# Designing an antibody against an Spx/MgsR family protein

The target is an Spx/MgsR family RNA polymerase-binding regulatory protein from a Gammaproteobacteria bacterium.

Target sequence: MTKIYGIRSCDTCRKALAWLASHHIKYEFIDLRADGIDEGLVRRWQKVAGWETLLNKRSITWRKIPPFDREDLNADKACELILSFPTVMKRPVLDNGKQVILGFNGLSYDKLQLK

Starting antibody Fv, numbered sequentially along each chain: VH: DVQLQESGPSLVKPSQTLSLTCSVTGDSVTRNEWSWIRKFPGNRLEYMGFVIRSGSAIYNPSLKSRISITRDTSKNQYYLDLNSVTTEDTATYYCANYQLDYWGQGTLVTVSA VL: DIVLTQSPATLSVTPGNSVSLSCRASQSIIDELHWYQQKSHESPRLLIKYTNQLMSGIPSRFSGSGSGTDFTLSINSVETEDFGMYFCQQSDELVPTFGGGTKLEIK

In silico complex, binder last:
């Protein structure tokens, strides 16, 4: 079952959902703020995609985090930041058990149709 | 279930430091974000600040460095210190998680000579 | 700072009637608006998160709507246990802010 984690009011998330619907891919949408993400899930995504890749350092939330908590990053610190402030993570995150895709553009999602 | 309980003095003199404790049960103080909120006479709510998992705190700018929020992982507690209080700091003080879906009972603190 | 303006300040209603409470933000907060109830001598209780997501255990007569800057809490067929204070709260900034509240009282 394809799961997509994001925020329904986010433009990128809406584009991803529209893409999935137009390609007849069944999915479960999970609001990463409301339904929560847990440490296990974040650790899985870090392992598959890399902890650096999972962070959105261009987010407004990122800029407001105290400098001490943004310095000398590693997988553990990144995980803690994402759990405290889910909006510092790239969104949406598509996870179908085989693939983890961060963000959205049509080319990245075309890979879902490969086998 | 997460439960939060405030404790501390009900009366503080002007110019002193107001110190409150929140005891957390049902969760670890290091595995979540924890807040202090106050409600003034007249029903105005003010979010004071919160501590994140690393132990760093983020404060309401209006409190102008009078505020300190800290925690003690061995006691599973977190604390509010508000320096140089005046009668305008008289309020009911609540502890809560950052998402504000779990609240303590609140404790009235009166600042009076 | 994001200022939330609630109106009316006081709303008198006969039980069984429906009401709407308004919360207006000084800038767009998209859907980052939450509603709380506080009865006398109780702590605030989260009713609705993210504009329209009803919390578990909250009666379905409560609903939320809106987007951007204008938000509404609706109570269909007010019951006597609904009287008290209602607050909106935004989470678009790291340090949230609250509205000034609406007192719902018996007419």
């Amino acid at each position: 079952m394809t799961k997509i984690y994001g925020i329904r009011s986010c433009d990128t998330c809406r584009k991803a959902l529209a893409w999935l619907a137009s390609h007849h891919i069944k999915y479960e949408f999970i609001d990463l703020r409301a339904d929560g993400i847990d440490e296990g899930l974040v650790r899985r995504w870090q392992k598959v995609a890399g902890w650096e890749t999972l962070l959105n350092k261009r987010s407004i939330t990122w800029r407001k985090i105290p400098p001490f908590d943004r310095e000398d990053l590693n997988a553990d610190k990144a995980c803690e930041l994402i759990l405290s402030f889910p909006t510092v993570m790239k969104r949406p995150v598509l996870d179908n058990g085989k693939q983890v895709i961060l963000g959205f553009n049509g080319l990245s999602y075309d890979k879902l149709q490969l086998k | 279930d997460v439960q939060l309980q405030e404790s501390g003095p009900s009366l503080v003199k002007p110019s002193q430091t107001l110190s409150l404790t929140c005891s957390v049960t049902g969760d670890s103080v290091t595995r979540n974000e924890w807040s202090w909120i106050r409600k003034f006479p007249g029903n105005r709510l003010e979010y004071m600040g919160f501590v994140i998992r690393s132990g760093s705190a983020i404060y309401n700018p209006s409190l102008k460095s009078r505020i300190s929020i800290t925690r003690d992982t061995s006691k599973n507690q977190y604390y509010l210190d508000l320096n140089s209080v005046t009668t305008e700091d008289t309020a009911t003080y609540y502890c809560a998680n950052y998402q504000l879906d779990y609240w303590g009972q609140g404790t009235l603190v009166t600042v009076s000579a | 700072d994001i200022v939330l303006t609630q109106s009316p300040a006081t709303l008198s209603v006969t039980p069984g009637n429906s009401v709407s409470l308004s919360c207006r933000a000084s800038q767009s907060i998209i859907d980052e608006l939450h509603w709380y109830q506080q009865k006398s001598h109780e702590s605030p209780r989260l009713l609705i998160k993210y504009t329209n997501q009803l919390m578990s255990g909250i009666p379905s007569r409560f609903s939320g709507s809106g987007s951007g800057t204008d938000f509404t809490l609706s109570i269909n067929s007010v019951e006597t246990e609904d009287f008290g204070m209602y607050f909106c709260q935004q989470s678009d900034e790291l340090v949230p802010t609250f509205g000034g509240g609406t007192k719902l009282e018996i007419k």

All structures and binding effects described here are computed, not measured.

## The heavy-chain loops and nearby light-chain positions

Problem: In trial 1, what do heavy-chain E33Y, F50W and S54G do to the starting design?

Solution: They are predicted to be very harmful and are dropped. Originally, heavy-chain E33 and S54 hydrogen-bond to target S84 and D69, while F50 rests against target F85. The variant cannot be placed reliably, so no new contacts explain the loss.

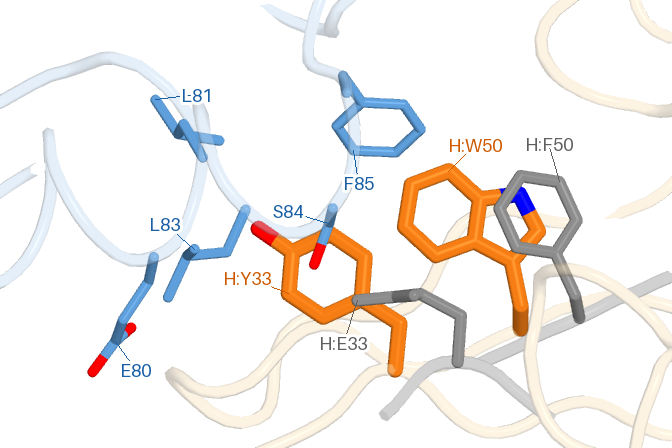
Heavy-chain E33Y and F50W near target S84 and F85, with old side chains gray, new ones orange and target residues blue. Here and below, any dashes link polar atoms that lie close in one sampled model; some don't hold up in repeat predictions, and the text doesn't count them.

Problem: Trial 2 makes heavy-chain Q99K. How does it compare with the start?

Solution: It is superior by the score and becomes the best design so far. The CDR-H3 glutamine has no stable partner, whereas lysine hydrogen-bonds to the backbone of target R33, probably thanks to its longer reach.

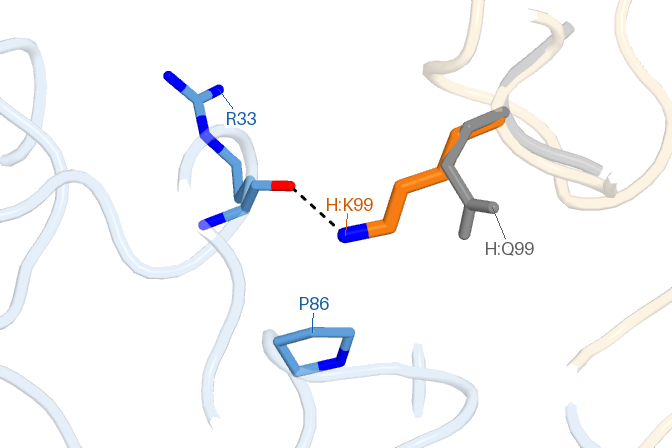
Heavy-chain Q99K beside target R33 and P86.

Problem: What follows from heavy-chain R53P with light-chain D31N and K49A in trial 3?

Solution: The variant is far inferior by the score and is discarded. Beforehand, heavy-chain R53 touches target L83, light-chain D31 pairs with target R33, and light-chain K49 hydrogen-bonds to the backbone of target A34. With no trustworthy model of the new complex, the cause remains open.

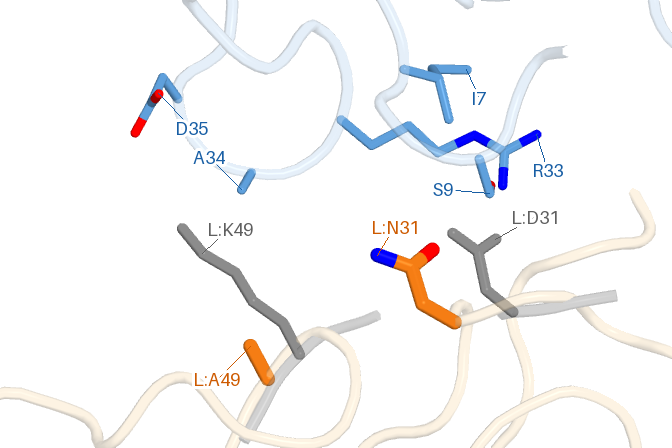
Light-chain D31N and K49A near target S9, R33 and A34.

Problem: Does heavy-chain I58L matter in trial 4?

Solution: It is predicted to be harmless, but brings no gain and is not kept. Both hydrophobic isomers lie against target P66. Elsewhere, heavy-chain K99 loses its hydrogen bond without evident cost.

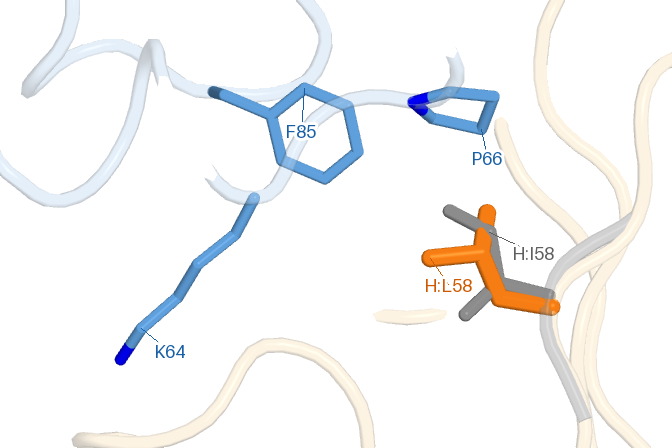
Heavy-chain I58L beside target K64, P66 and F85.

## Around target D31, S84 and F85

Problem: How does light-chain Q53M fare in trial 5?

Solution: It is about level by the score, so glutamine stays. Methionine trades a hydrogen bond to target D31 for simple packing, and the heavy-chain K99 hydrogen bond again disappears. Neither bond seems decisive.

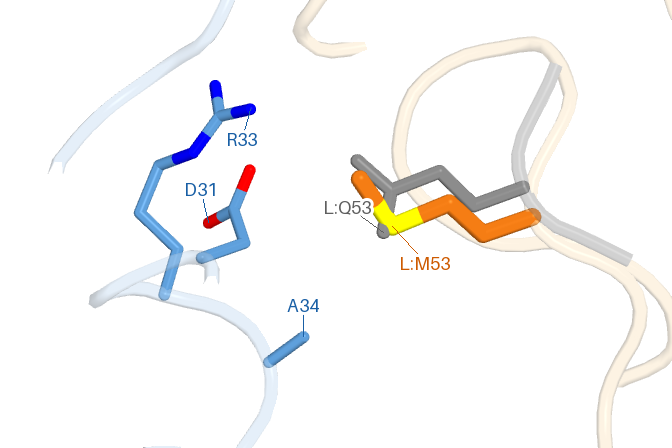
Light-chain Q53M near target D31, R33 and A34.

Problem: Trial 6 pairs heavy-chain I52L and D101E. What is their effect?

Solution: The pair is predicted to be harmful and is set aside. Leucine keeps isoleucine's contact with target F85 and also touches target D69. The aspartate has no lasting contact, but the longer glutamate approaches target D35. Repulsion between these acids is plausible, though neither mutation is tested alone.

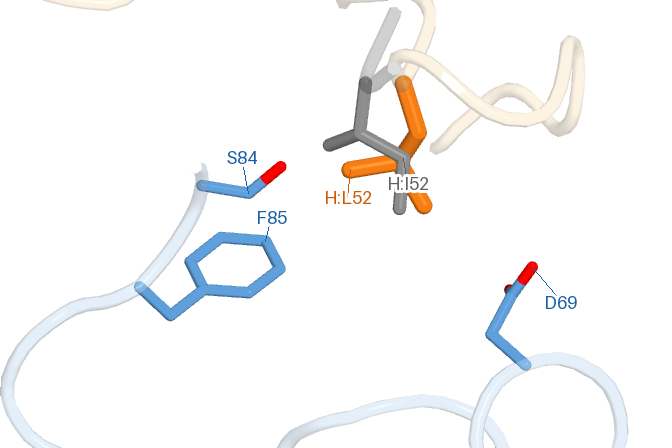
Heavy-chain I52L with target D69, S84 and F85.

Problem: What happens with heavy-chain I52Q, R53L and K99H in trial 7?

Solution: The result is far inferior by the score and goes no further. The replaced residues meet target F85, L83 and the R33 backbone, respectively. The variant's position is too uncertain to show what their replacements do.

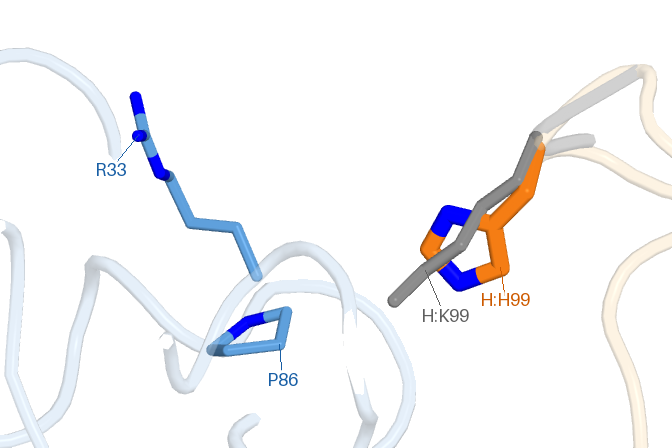
Heavy-chain K99H near target R33 and P86, with the variant overlaid on the earlier design's pose.

Problem: Trial 8 combines heavy-chain E33N and I58L. How do they compare with the best design so far?

Solution: Together they are predicted to be helpful, and both are carried forward. Asparagine retains glutamate's contacts with target S84 and adds a hydrogen bond to its backbone, while leucine still meets target P66. Heavy-chain R53 gains a salt bridge to target E80, plus packing and a backbone hydrogen bond with target S84. Light-chain Q53 loses its bond to target D31.

Since I58L alone changes little, E33N is the likelier contributor. Its shorter amide can donate hydrogen bonds and may let the neighbouring loop settle closer.

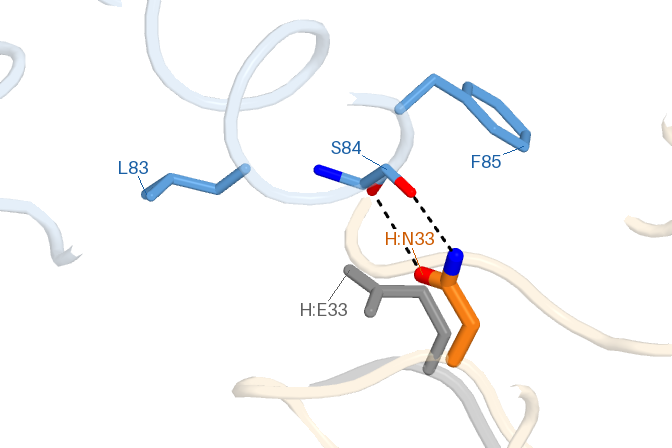
Heavy-chain E33N beside target L83, S84 and F85.

## The light-chain loops facing target R33 and K64

Problem: What does light-chain D31W do in trial 9?

Solution: It is predicted to be very harmful, so aspartate remains. The acid forms a salt bridge with target R33, whereas tryptophan only grazes target S9. Bulk apparently cannot replace the matching charge.

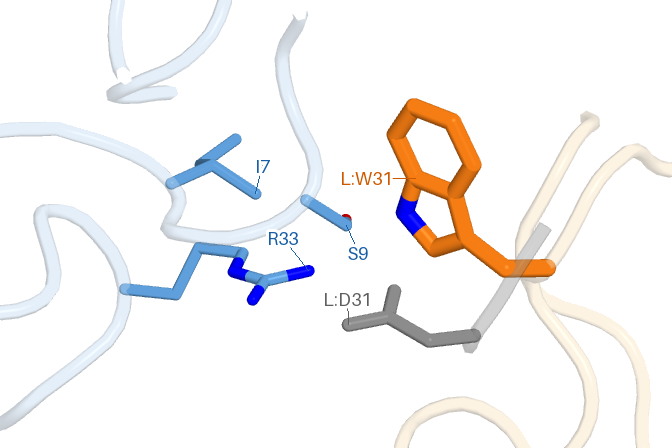
Light-chain D31W near target I7, S9 and R33.

Problem: Trial 10 joins heavy-chain D101Q to light-chain E32D and Q53M. Where does it rank?

Solution: It is inferior by the score and is not adopted. Light-chain D32 preserves the salt bridge to target R33, light-chain position 53 loses a faint contact with target D31, and heavy-chain position 101 still lacks a steady partner. These contacts do not explain the decline.

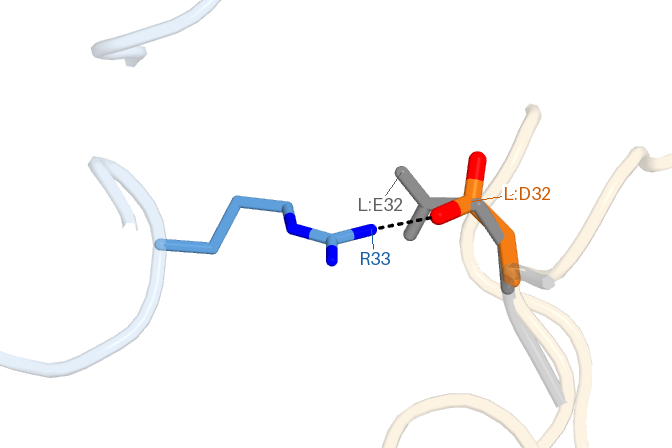
Light-chain E32D facing target R33.

Problem: What comes of heavy-chain R31K with light-chain I30G and E93D in trial 11?

Solution: The combination is superior by the score and becomes the best design so far. Heavy-chain K31 forms a salt bridge with target E39 that arginine does not. Light-chain D93 forms another with target K64, which glutamate merely brushes. Glycine gives up a marginal contact with target S9. The new charge pairs probably help, although this trial cannot divide the credit.

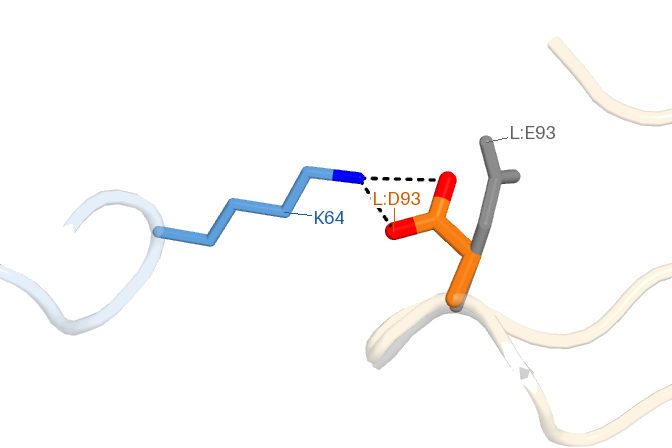
Light-chain E93D facing target K64.

## CDR-H2 and the surrounding loops

Problem: How do heavy-chain R53Y and light-chain Y50E perform in trial 12?

Solution: They are far inferior by the score, and neither is kept. The new tyrosine lies against target E80 and L81, without arginine's salt bridge to E80 or its contacts with L83 and S84. The new glutamate keeps the packing against target R33 and adds a salt bridge, but sits near the like-charged target D31. Heavy-chain K31 also loses its bridge to target E39. Either mutation could be responsible.

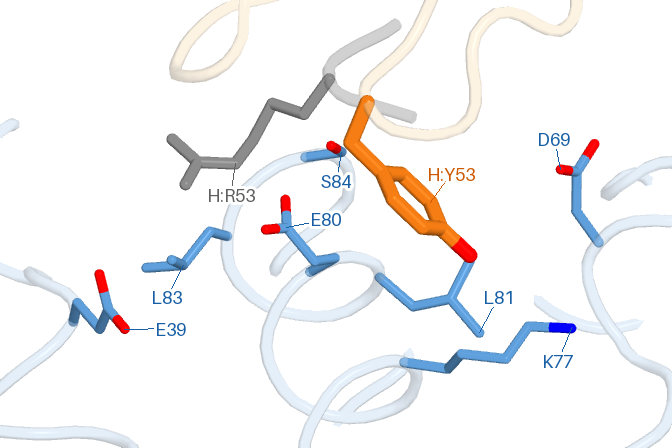
Heavy-chain R53Y among target E80, L81, L83 and S84.

Problem: Trial 13 tests heavy-chain S54H alone. What changes?

Solution: The mutation is predicted to be very harmful and is rejected. Serine hydrogen-bonds to target D69, while histidine only skims target K77 and E80. The backbone of heavy-chain R53 also loses its bond to target S84, suggesting that the larger ring disturbs the loop's fit.

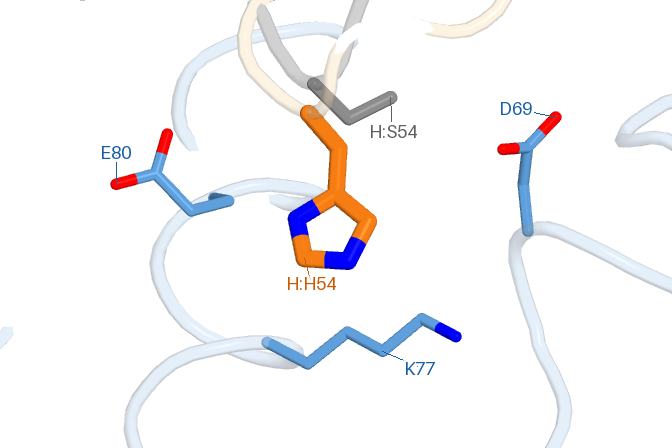
Heavy-chain S54H near target D69, K77 and E80.

Problem: What is the effect of heavy-chain K31S and light-chain D93Y in trial 14?

Solution: By the score, this variant is far inferior, and it is dropped. The salt bridges to target E39 and K64 both vanish: serine finds no steady partner, and tyrosine hardly reaches K64. This supports a role for charge at one or both positions.

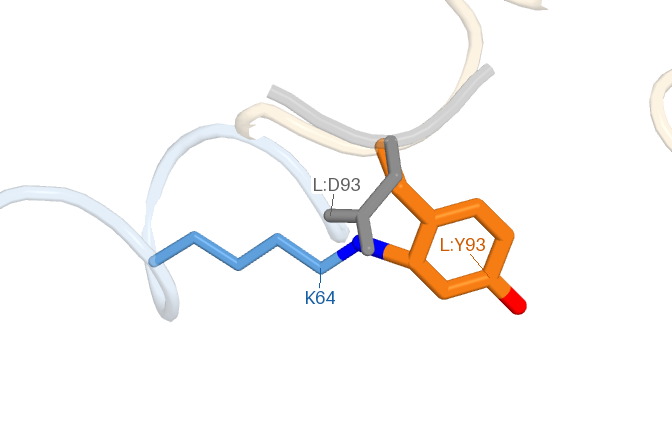
Light-chain D93Y beside target K64.

Problem: How does light-chain D93W fare on its own in trial 15?

Solution: It is predicted to be harmful, so aspartate is retained. Tryptophan leans against target K64 but cannot form a salt bridge, and the bridge from heavy-chain K31 to target E39 also disappears. Packing seems a poor substitute for charge pairing here.

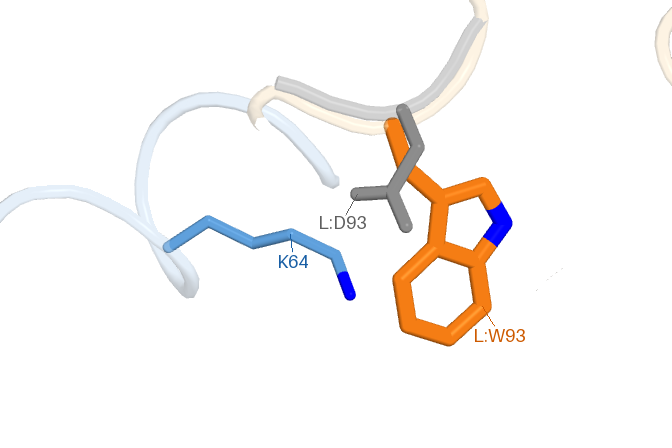
Light-chain D93W beside target K64.

Problem: Trial 16 makes heavy-chain K31R, I52F and S56Y. What results?

Solution: The set is far inferior by the score and is not kept. Arginine loses lysine's bridge to target E39. Phenylalanine touches target P66 and D69 as well as F85, while tyrosine lies against target F68 and D69 without serine's hydrogen bond. Heavy-chain N33 and R53 lose contacts with target S84 and L83, although the light chain gains hydrogen bonds. The rings may crowd CDR-H2, but their effect cannot be separated from K31R.

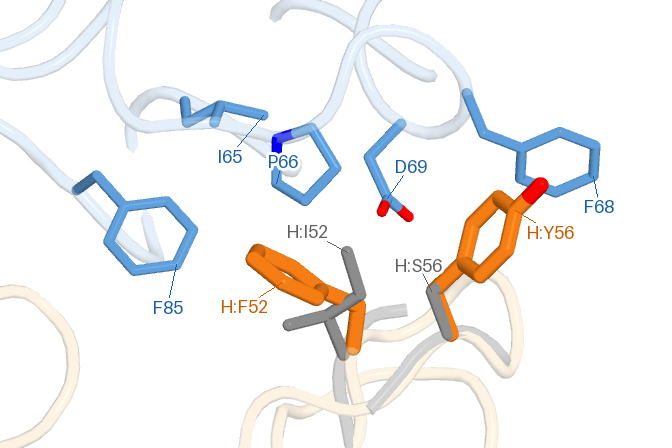
Heavy-chain I52F and S56Y near target P66, F68, D69 and F85, with the old binder overlaid on the new pose.

## The whole interface

The overall best design comes from trial 11. It carries heavy-chain R31K, E33N, I58L and Q99K with light-chain I30G and E93D. It is far superior to the start by the score, and its interface is confidently predicted.

Final sequence: VH: DVQLQESGPSLVKPSQTLSLTCSVTGDSVTKNNWSWIRKFPGNRLEYMGFVIRSGSALYNPSLKSRISITRDTSKNQYYLDLNSVTTEDTATYYCANYKLDYWGQGTLVTVSA VL: DIVLTQSPATLSVTPGNSVSLSCRASQSIGDELHWYQQKSHESPRLLIKYTNQLMSGIPSRFSGSGSGTDFTLSINSVETEDFGMYFCQQSDDLVPTFGGGTKLEIK

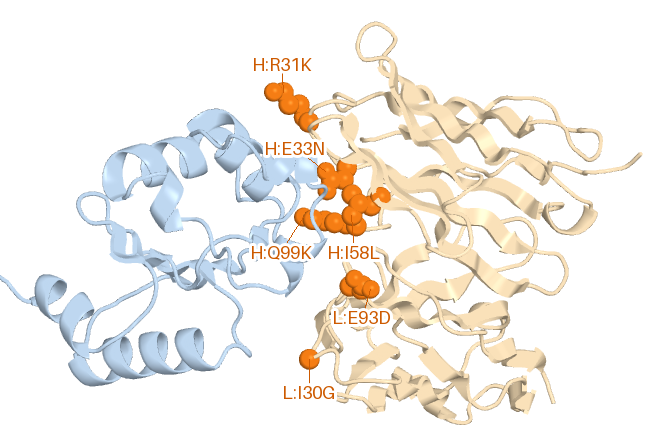
The final complex, with the target pale blue, the binder pale orange and side chains that differ from the start as orange spheres.

The predictions favor complementary charges of suitable reach. On the light chain, acidic D31 and E32 meet target R33, and D93 meets target K64. On the heavy chain, basic K31, R53 and K99 meet target E39, E80 and D35, respectively.

They also favor compact hydrogen-bonding residues: heavy-chain N33 for target S84, and heavy-chain S54 and S56 for target D69. Hydrophobic heavy-chain F50, I52 and Y98 and light-chain L94 surround target F85, while either leucine or isoleucine at heavy-chain position 58 suits target P66.

The predictions argue against aromatic replacements for light-chain D31 or D93 and against histidine at heavy-chain position 54. More tentatively, because those mutations come in groups, they discourage extra bulk elsewhere in CDR-H2 and acids close to target D31 or D35.